Client: The target is an AbrB/MazE/SpoVT family DNA-binding domain-containing protein from Halobacteria. The site mixes aspartates and arginines with hydrophobic side chains and exposed backbone. How does an antibody Fv cover the greasy parts without stranding the polar ones?

Target sequence: MTNRIKQSGNGLALQITKPARTAGLVEEDEEGNPKERADIRVFAFDGLLLLLDADRVDDDDVAELAATAARDTSSLHRVMDASIQIAGNGYQVQLPPAEDAGFRVGDQPACTTAPNMLVLATRDTERLASDLETIRHEQLVEANSGG

Starting Fv: VH: QVQLVQSGAEVKKPGASVKVSCKASGYTFTRSGISWVRQAPGQGLEWMGVIYSIGVTEYAQKLQGRVTMTTDTSTSTAYMELRSLRSDDTAVYYCARGSFMKMDVWGQGTTVTVSS VL: DIQMTQSPSSLSASVGDRVTITCRASEDIYTYLSWYQQKPGKAPKLLIYAADSLHTGVPSRFSGSGSGTDFTLTISSLQPEDFATYYCQQYAYLVTFGQGTKLEIK

Predicted structure:
Amino acid sequence: MTNRIKQSGNGLALQITKPARTAGLVEEDEEGNPKERADIRVFAFDGLLLLLDADRVDDDDVAELAATAARDTSSLHRVMDASIQIAGNGYQVQLPPAEDAGFRVGDQPACTTAPNMLVLATRDTERLASDLETIRHEQLVEANSGG
Amino acid sequence: QVQLVQSGAEVKKPGASVKVSCKASGYTFTRSGISWVRQAPGQGLEWMGVIYSIGVTEYAQKLQGRVTMTTDTSTSTAYMELRSLRSDDTAVYYCARGSFMKMDVWGQGTTVTVSS
Amino acid sequence: DIQMTQSPSSLSASVGDRVTITCRASEDIYTYLSWYQQKPGKAPKLLIYAADSLHTGVPSRFSGSGSGTDFTLTISSLQPEDFATYYCQQYAYLVTFGQGTKLEIK
Repeated sequence: MTNRIKQSGNGLALQITKPARTAGLVEEDEEGNPKERADIRVFAFDGLLLLLDADRVDDDDVAELAATAARDTSSLHRVMDASIQIAGNGYQVQLPPAEDAGFRVGDQPACTTAPNMLVLATRDTERLASDLETIRHEQLVEANSGG
Repeated sequence: QVQLVQSGAEVKKPGASVKVSCKASGYTFTRSGISWVRQAPGQGLEWMGVIYSIGVTEYAQKLQGRVTMTTDTSTSTAYMELRSLRSDDTAVYYCARGSFMKMDVWGQGTTVTVSS
Repeated sequence: DIQMTQSPSSLSASVGDRVTITCRASEDIYTYLSWYQQKPGKAPKLLIYAADSLHTGVPSRFSGSGSGTDFTLTISSLQPEDFATYYCQQYAYLVTFGQGTKLEIK
């Protein structure tokens, strides 16, 4: 699901309701009410934002994902922490580094998910987003086999 | 029983450098970043920067060019080196596990005194 | 740089009092604010992150609120061990601490 990036204060925000559920970044009770929301680490690259659950993705897995993105984009502008906010019946995230990555108000980034991960991409970085998805799934297979 | 244990107090002259160590135990060192925060006598907290085990750093703008943060994952130890010391660098230097949002475990602090 | 201004700089209160400390950011920092407690000669301790999320092991008498530029730390019923200096800290644009609020026994 692709929503438009909007202005929020001096920064940018994006509604991420469906991808946050799909990636397991939010937990809801049996009635669909919000229960838990992941603490998010954000990496900003040219044309790509990598959002990872800070508590569930090990640093070694983070290193592989971030290094792949840094190599393919030849960039890393900023690392920060963010929170998922409840917004009406859904979820949003405020992403100050989105401008560093080249995103603007009104853009509709491609949104790719994997467990504990969300990737926002432009047309130029959609293949990288797909590669990161594959890598994340491979990391989970390796974790289950005991490495 | 996560612990961060820092190196001992240092007395330095202006123009010298200091390197403070921070040894982590009780958790997987590579799972979290290490932040550095200092506190001058009678003053508030001042963030210096953060290093992640993947080698990524962010430094406070005013310290850019004078500070270097590194890690040695084989010994679970983080280091902060501050160069070209001035008297206003006199402070207690803390390391903390975590980064921006949650610096959740802190070392005991290392007093660095810079005086002629 | 984001400036963080705490109010008051110090205050005196009695055990059992409700205490409110405020923190103002010079720019919108959303909910990206944490609160720390520091006792003399000790390292800071994390109390609250993301404006209102209580860190594990912190007593429920501590609470945080706010978004945007104005934030509040509340202690609902002050205990003897709560006399300390309190710092807010933003993380929307690197990290900046407030100047601190010293809470003393009346």

Consultant: Every structure and outcome here is a computed prediction, with no laboratory measurement behind it. HC and LC mark the binder's heavy and light chains, each numbered sequentially; residues without a chain label belong to the target.

Client: HC R31 in CDR-H1 bonds to D55's backbone and salt-bridges D58, while HC S32 has no stable contact. In CDR-H3, HC S99 hydrogen-bonds D81 and HC F100 lies against V79, M80 and D81. Is binding lost with HC R31→K + S32→G + S99→Q + F100→K?

Consultant: Yes, predicted binding declines sharply, and the mutant cannot be placed reliably on the target. Any of these substitutions could be responsible. The starting design remains the running best.

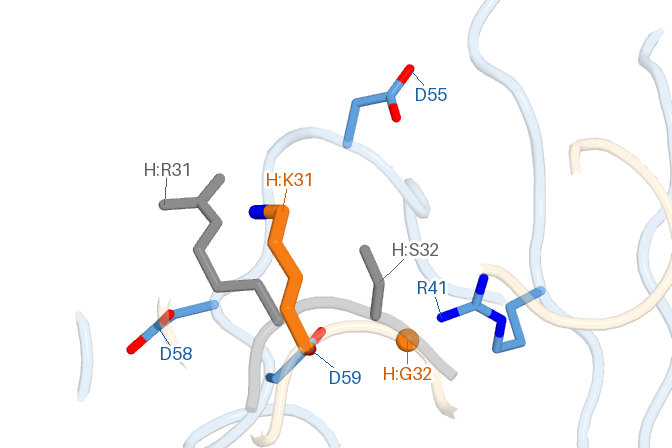
HC R31→K + S32→G near target R41, D55, D58 and D59, with old side chains gray, new ones orange and target residues blue. In every panel, a dashed line is a polar contact in that particular model; the text goes by what most predictions agree on, which may be fewer bonds.

Client: Does HC F29→Y + R31→N hold on as well as before? HC F29 has no lasting contact, and HC R31 engages D55 and D58.

Consultant: Yes, about as well in the prediction, so neither is kept. HC Y29 stays uninvolved. HC N31 hydrogen-bonds R41 and D59 and touches V62, perhaps offsetting the lost salt bridge.

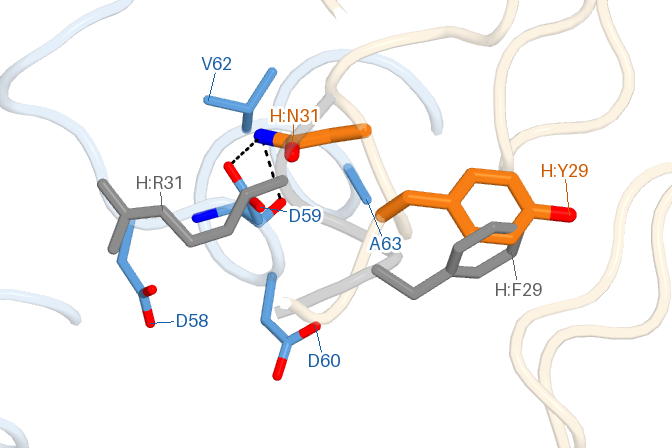
HC F29→Y + R31→N near target D58, D59 and V62, with the old binder overlaid on the new pose.

Client: HC F100 covers V79 through D81, and LC Y93 in CDR-L3 rests on P96. What happens with HC F100→Y + LC Y93→F?

Consultant: Predicted binding decreases greatly, with no dependable pose. One ring gains a hydroxyl and the other loses one; which matters is unresolved.

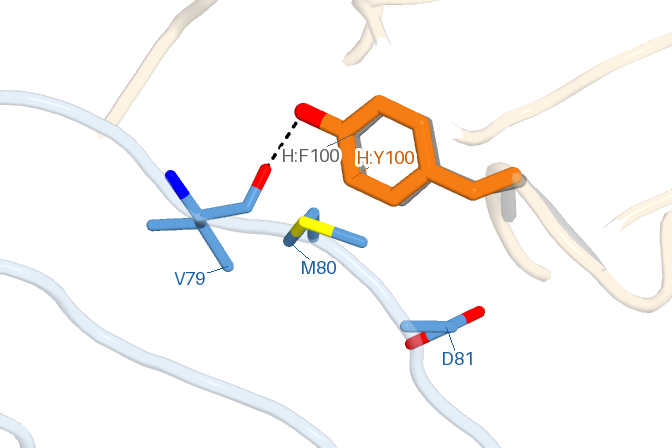
HC F100→Y beside target V79, M80 and D81.

Client: LC Y32 in CDR-L1 contacts M80, A82, S83 and P96 and bonds to Q94's backbone. LC Y93 also meets P96. Does LC Y32→T + Y93→L strengthen binding?

Consultant: No, modelled binding gets much weaker and the placement becomes uncertain. The smaller side chains probably cannot cover what the rings do.

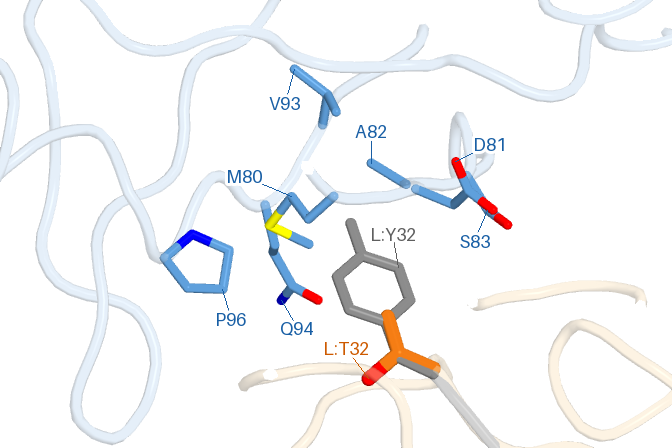
LC Y32→T, overlaid on the earlier pose, near target A82, S83, Q94 and P96.

Client: Would you expect HC F29→Y + V56→Y + S99→G + LC A92→V to loosen the hold? HC F29 is idle, HC V56 in CDR-H2 touches L76, HC S99 bonds to D81, and LC A92 grazes R78 and P96.

Consultant: No, the predicted hold tightens, making this the running best. HC Y56 spans L76, R78 and V79 and bonds to V79's backbone. LC V92's backbone bonds to R78, which LC Y93 now touches too. HC Y29 adds no firm contact, HC G99 gives up the D81 bond, and LC Y32 leaves P96. Broader coverage around R78 may explain the gain, though no substitution is isolated.

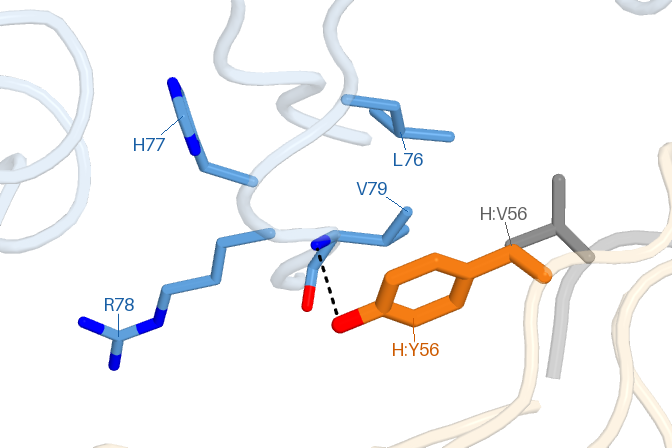
HC V56→Y beside target L76, R78 and V79.

Client: HC F100 still covers V79 through D81, its backbone bonded to D81. LC L94 has no stable contact. Is binding lost with HC F100→K + LC L94→T?

Consultant: No, predicted binding improves, and both join the running best. HC K100 keeps the D81 bond and adds one to V79's backbone, plausibly because its amine suits an exposed carbonyl. LC T94 makes no steady contact. LC Y30 gains L95 and LC V92 gains P96, although HC Y56 and LC Y30 lose bonds to target backbone and LC Y32 leaves M80. The same lysine appears in the first mutant, so context evidently matters.

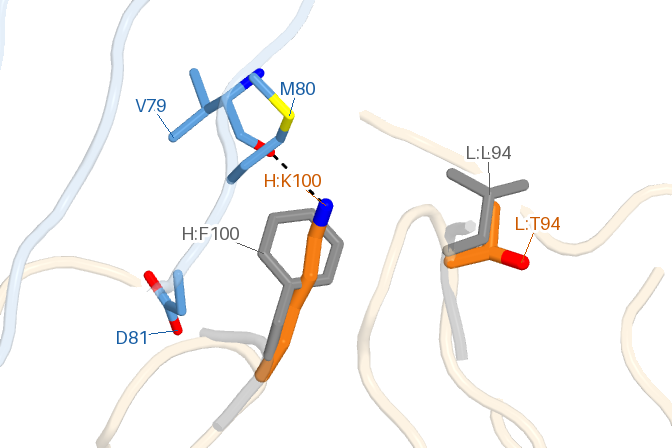
HC F100→K + LC L94→T, with target V79, M80 and D81.

Client: HC M101 contacts D39 and D81, bonding to the latter through its backbone. LC Y91 leans on D81. Does HC M101→P + LC Y91→N hold on as well?

Consultant: No, it is predicted to hold far less well, with no trustworthy pose. Proline has no backbone NH to donate and asparagine lacks the ring, so either could undermine the grip on D81.

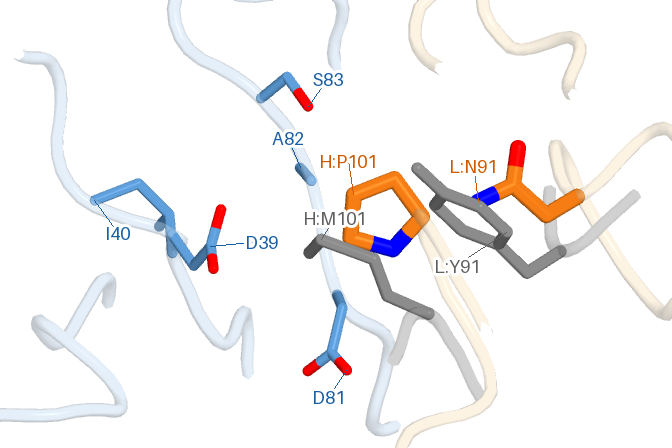
HC M101→P + LC Y91→N near target D39, D81 and A82.

Client: HC Y29 only brushes D59, and HC R31 now salt-bridges D55. What happens with HC Y29→P + R31→N?

Consultant: Predicted binding increases, and both enter the running best. HC P29 sits against D58 and pairs backbone to backbone with D59. HC N31 pairs likewise with A54 and bonds to R41, D55 and D59. HC T30 gains D55, and HC S32 gains D59. This asparagine brings no gain alongside HC Y29 earlier, so proline may shape the loop for these bonds, although other positions also differ by now.

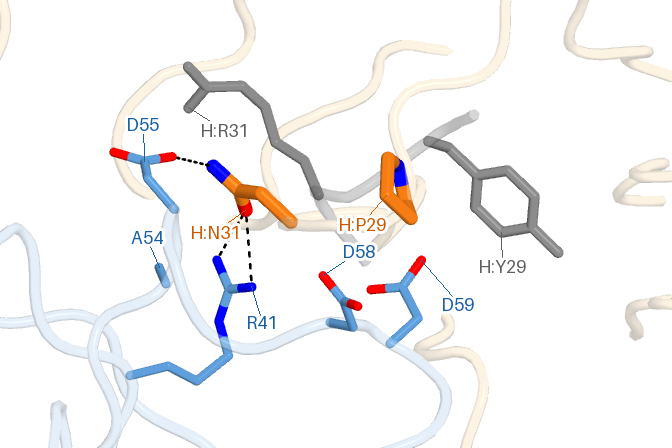
HC Y29→P + R31→N among target R41, A54, D55, D58 and D59.

Client: HC S32 bonds to D59, and HC I54 nestles against F43, A63 and A66. LC Y32 covers A82, S83 and Q94, while LC A50 skims S83. Does HC S32→E + I54→M + LC Y32→L + A50→D strengthen binding?

Consultant: No, computed binding gets much weaker. HC M54 retains only F43, and LC L32 makes just glancing contacts. LC D50 reaches S83, and HC E32 bonds through its backbone to R41 and D59, but brings an acid beside an acid. Lost packing and charge repulsion may both contribute.

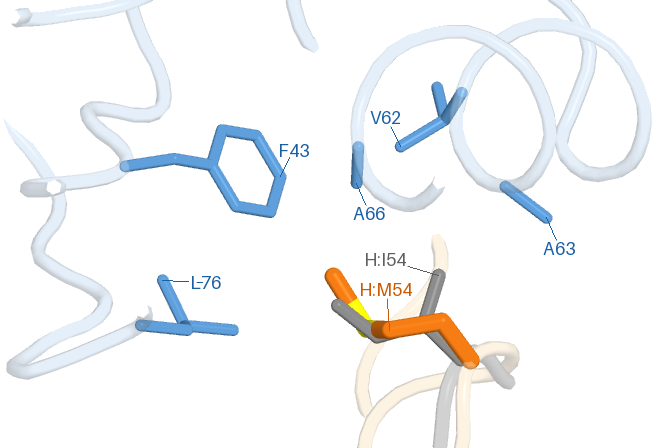
HC I54→M near target F43, A63 and A66.

Client: HC N31 bonds around D55, and HC K102 salt-bridges D39 and D55. LC Y30 bonds to N10 and covers Q94 through P96; LC Y93 contacts R78, P96 and P97's backbone. Would HC N31→S + K102→Y + LC Y30→D + Y93→S loosen the hold?

Consultant: Yes, the predicted hold loosens drastically, leaving no reliable pose. Removing both light-chain rings and a positive charge facing aspartates probably costs too much at once.

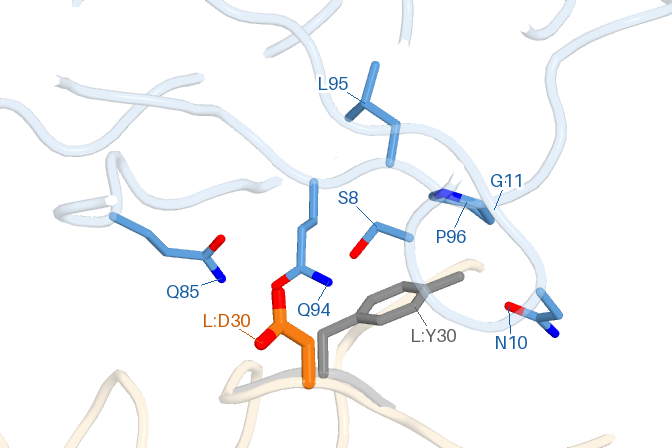
LC Y30→D, overlaid on the earlier pose, near target N10, Q94, L95 and P96.

Client: HC G99 lies at the fringe of R41 and D81, and LC E27 at that of N10. LC Y30 and Y32 flank Q94. Is binding lost with HC G99→Y + LC E27→D + Y30→N + Y32→A?

Consultant: Yes, predicted binding declines steeply. HC Y99 reaches R41 and LC N30 bonds to Q85, but LC D27 stays peripheral and LC A32 loses contact. CDR-H1 also sheds bonds to D55 and D59. The new contacts seem poor compensation for the missing rings.

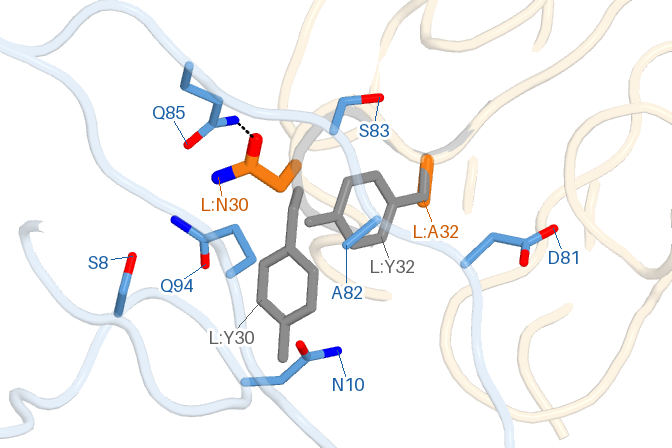
LC Y30→N + Y32→A near target N10, S83, Q85 and Q94.

Client: HC Y52 lies on R41 and V79, and HC Y56 on L76, R78 and V79. LC D28 grazes G9 and N10, and LC T31 bonds to Q85. Does HC Y52→R + Y56→D + LC D28→S + T31→V hold on as well?

Consultant: No, its modelled hold is far poorer, and no pose is convincing. Charged groups may suit the V79 patch badly, and valine cannot reproduce threonine's side-chain hydrogen bond.

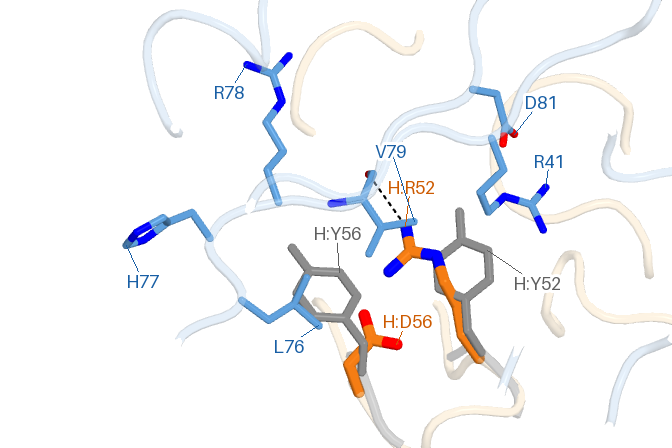
HC Y52→R + Y56→D near target R41, L76, R78 and V79.

Client: HC P29 meets D58 and D59, while HC N31 links R41, A54, D55 and D59. What happens with HC P29→F + N31→K?

Consultant: Predicted binding decreases. HC F29 disengages, HC K31 keeps only D59, and HC T30 and S32 lose their bonds. Here, loop fit seems to matter more than adding positive charge near aspartates.

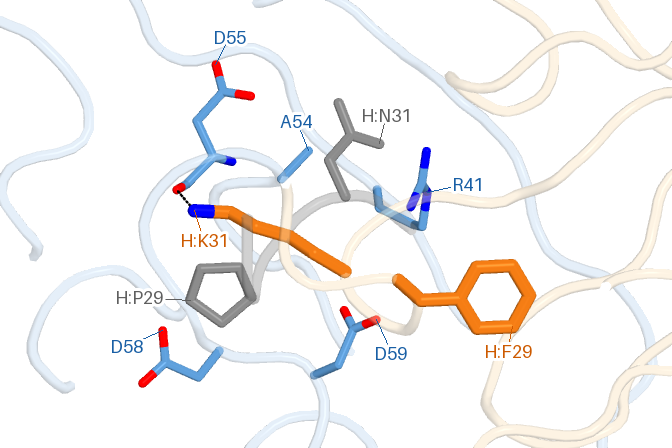
HC P29→F + N31→K near target R41, A54, D55, D58 and D59.

Client: HC Y52 covers R41 and V79; LC Y30 contacts N10 and Q94 through P96. Does HC Y52→D + LC Y30→L strengthen binding?

Consultant: No, predicted binding gets much weaker. HC D52 salt-bridges R41 but leaves V79, and LC L30 keeps only Q94. LC D28 gains a bond to N10, while CDR-H1 loses bonds to D55 and D59. The salt bridge apparently cannot make up for these losses.

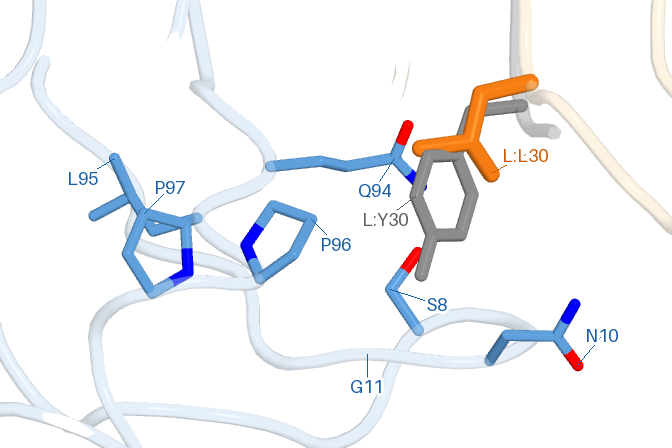
LC Y30→L near target N10, Q94, L95 and P96.

Client: HC G98 lightly touches R41 and D81, and LC V92 rests on P96. Would you expect HC G98→T + LC V92→G to loosen the hold?

Consultant: Yes, the predicted hold loosens greatly. Their backbones bond to R41 and R78 respectively, but LC G92 leaves P96, and HC P29 and T30 lose their bonds as HC N31 shifts toward V62. The contacts alone do not explain so large a drop.

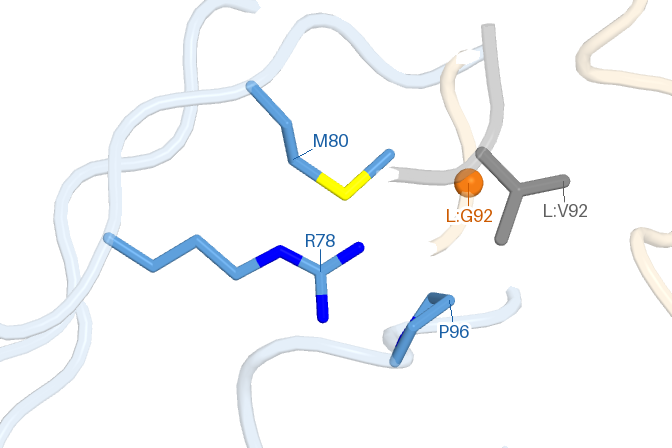
LC V92→G near target R78, M80 and P96.

Client: Which design comes out best overall?

Consultant: The one carrying HC F29→P + R31→N + V56→Y + S99→G + F100→K + LC A92→V + L94→T. Its predicted binding is far better than the start's, with a confidently modelled interface.

Final Fv: VH: QVQLVQSGAEVKKPGASVKVSCKASGYTPTNSGISWVRQAPGQGLEWMGVIYSIGYTEYAQKLQGRVTMTTDTSTSTAYMELRSLRSDDTAVYYCARGGKMKMDVWGQGTTVTVSS VL: DIQMTQSPSSLSASVGDRVTITCRASEDIYTYLSWYQQKPGKAPKLLIYAADSLHTGVPSRFSGSGSGTDFTLTISSLQPEDFATYYCQQYVYTVTFGQGTKLEIK

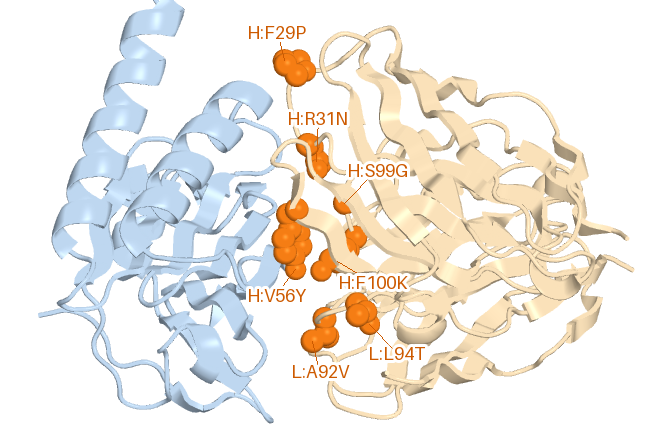
The final complex, with target pale blue, binder pale orange and side chains differing from the start as orange spheres.

Client: What does this target want from a binder?

Consultant: The predictions favor a closely fitted CDR-H1, with HC P29 and small polar residues at HC 30 to 32 hydrogen-bonding around D55 and D59. They favor HC I54 against F43, A63 and A66, and tyrosines at HC 52 and 56 around V79. In CDR-H3, HC K100 meets V79's backbone, HC M101 bonds to D81, and HC K102 pairs with D39 and D55. Tyrosines at LC 30, 32, 91 and 93, with LC V92, cover D81 through S83 and Q94 through P96.

They disfavor shrinking those tyrosines, putting charges at HC 52 or 56, proline at HC 101, and bulky replacements for HC P29 and N31. Since these substitutions come in groups, the evidence is firmer for the combinations than for any single position.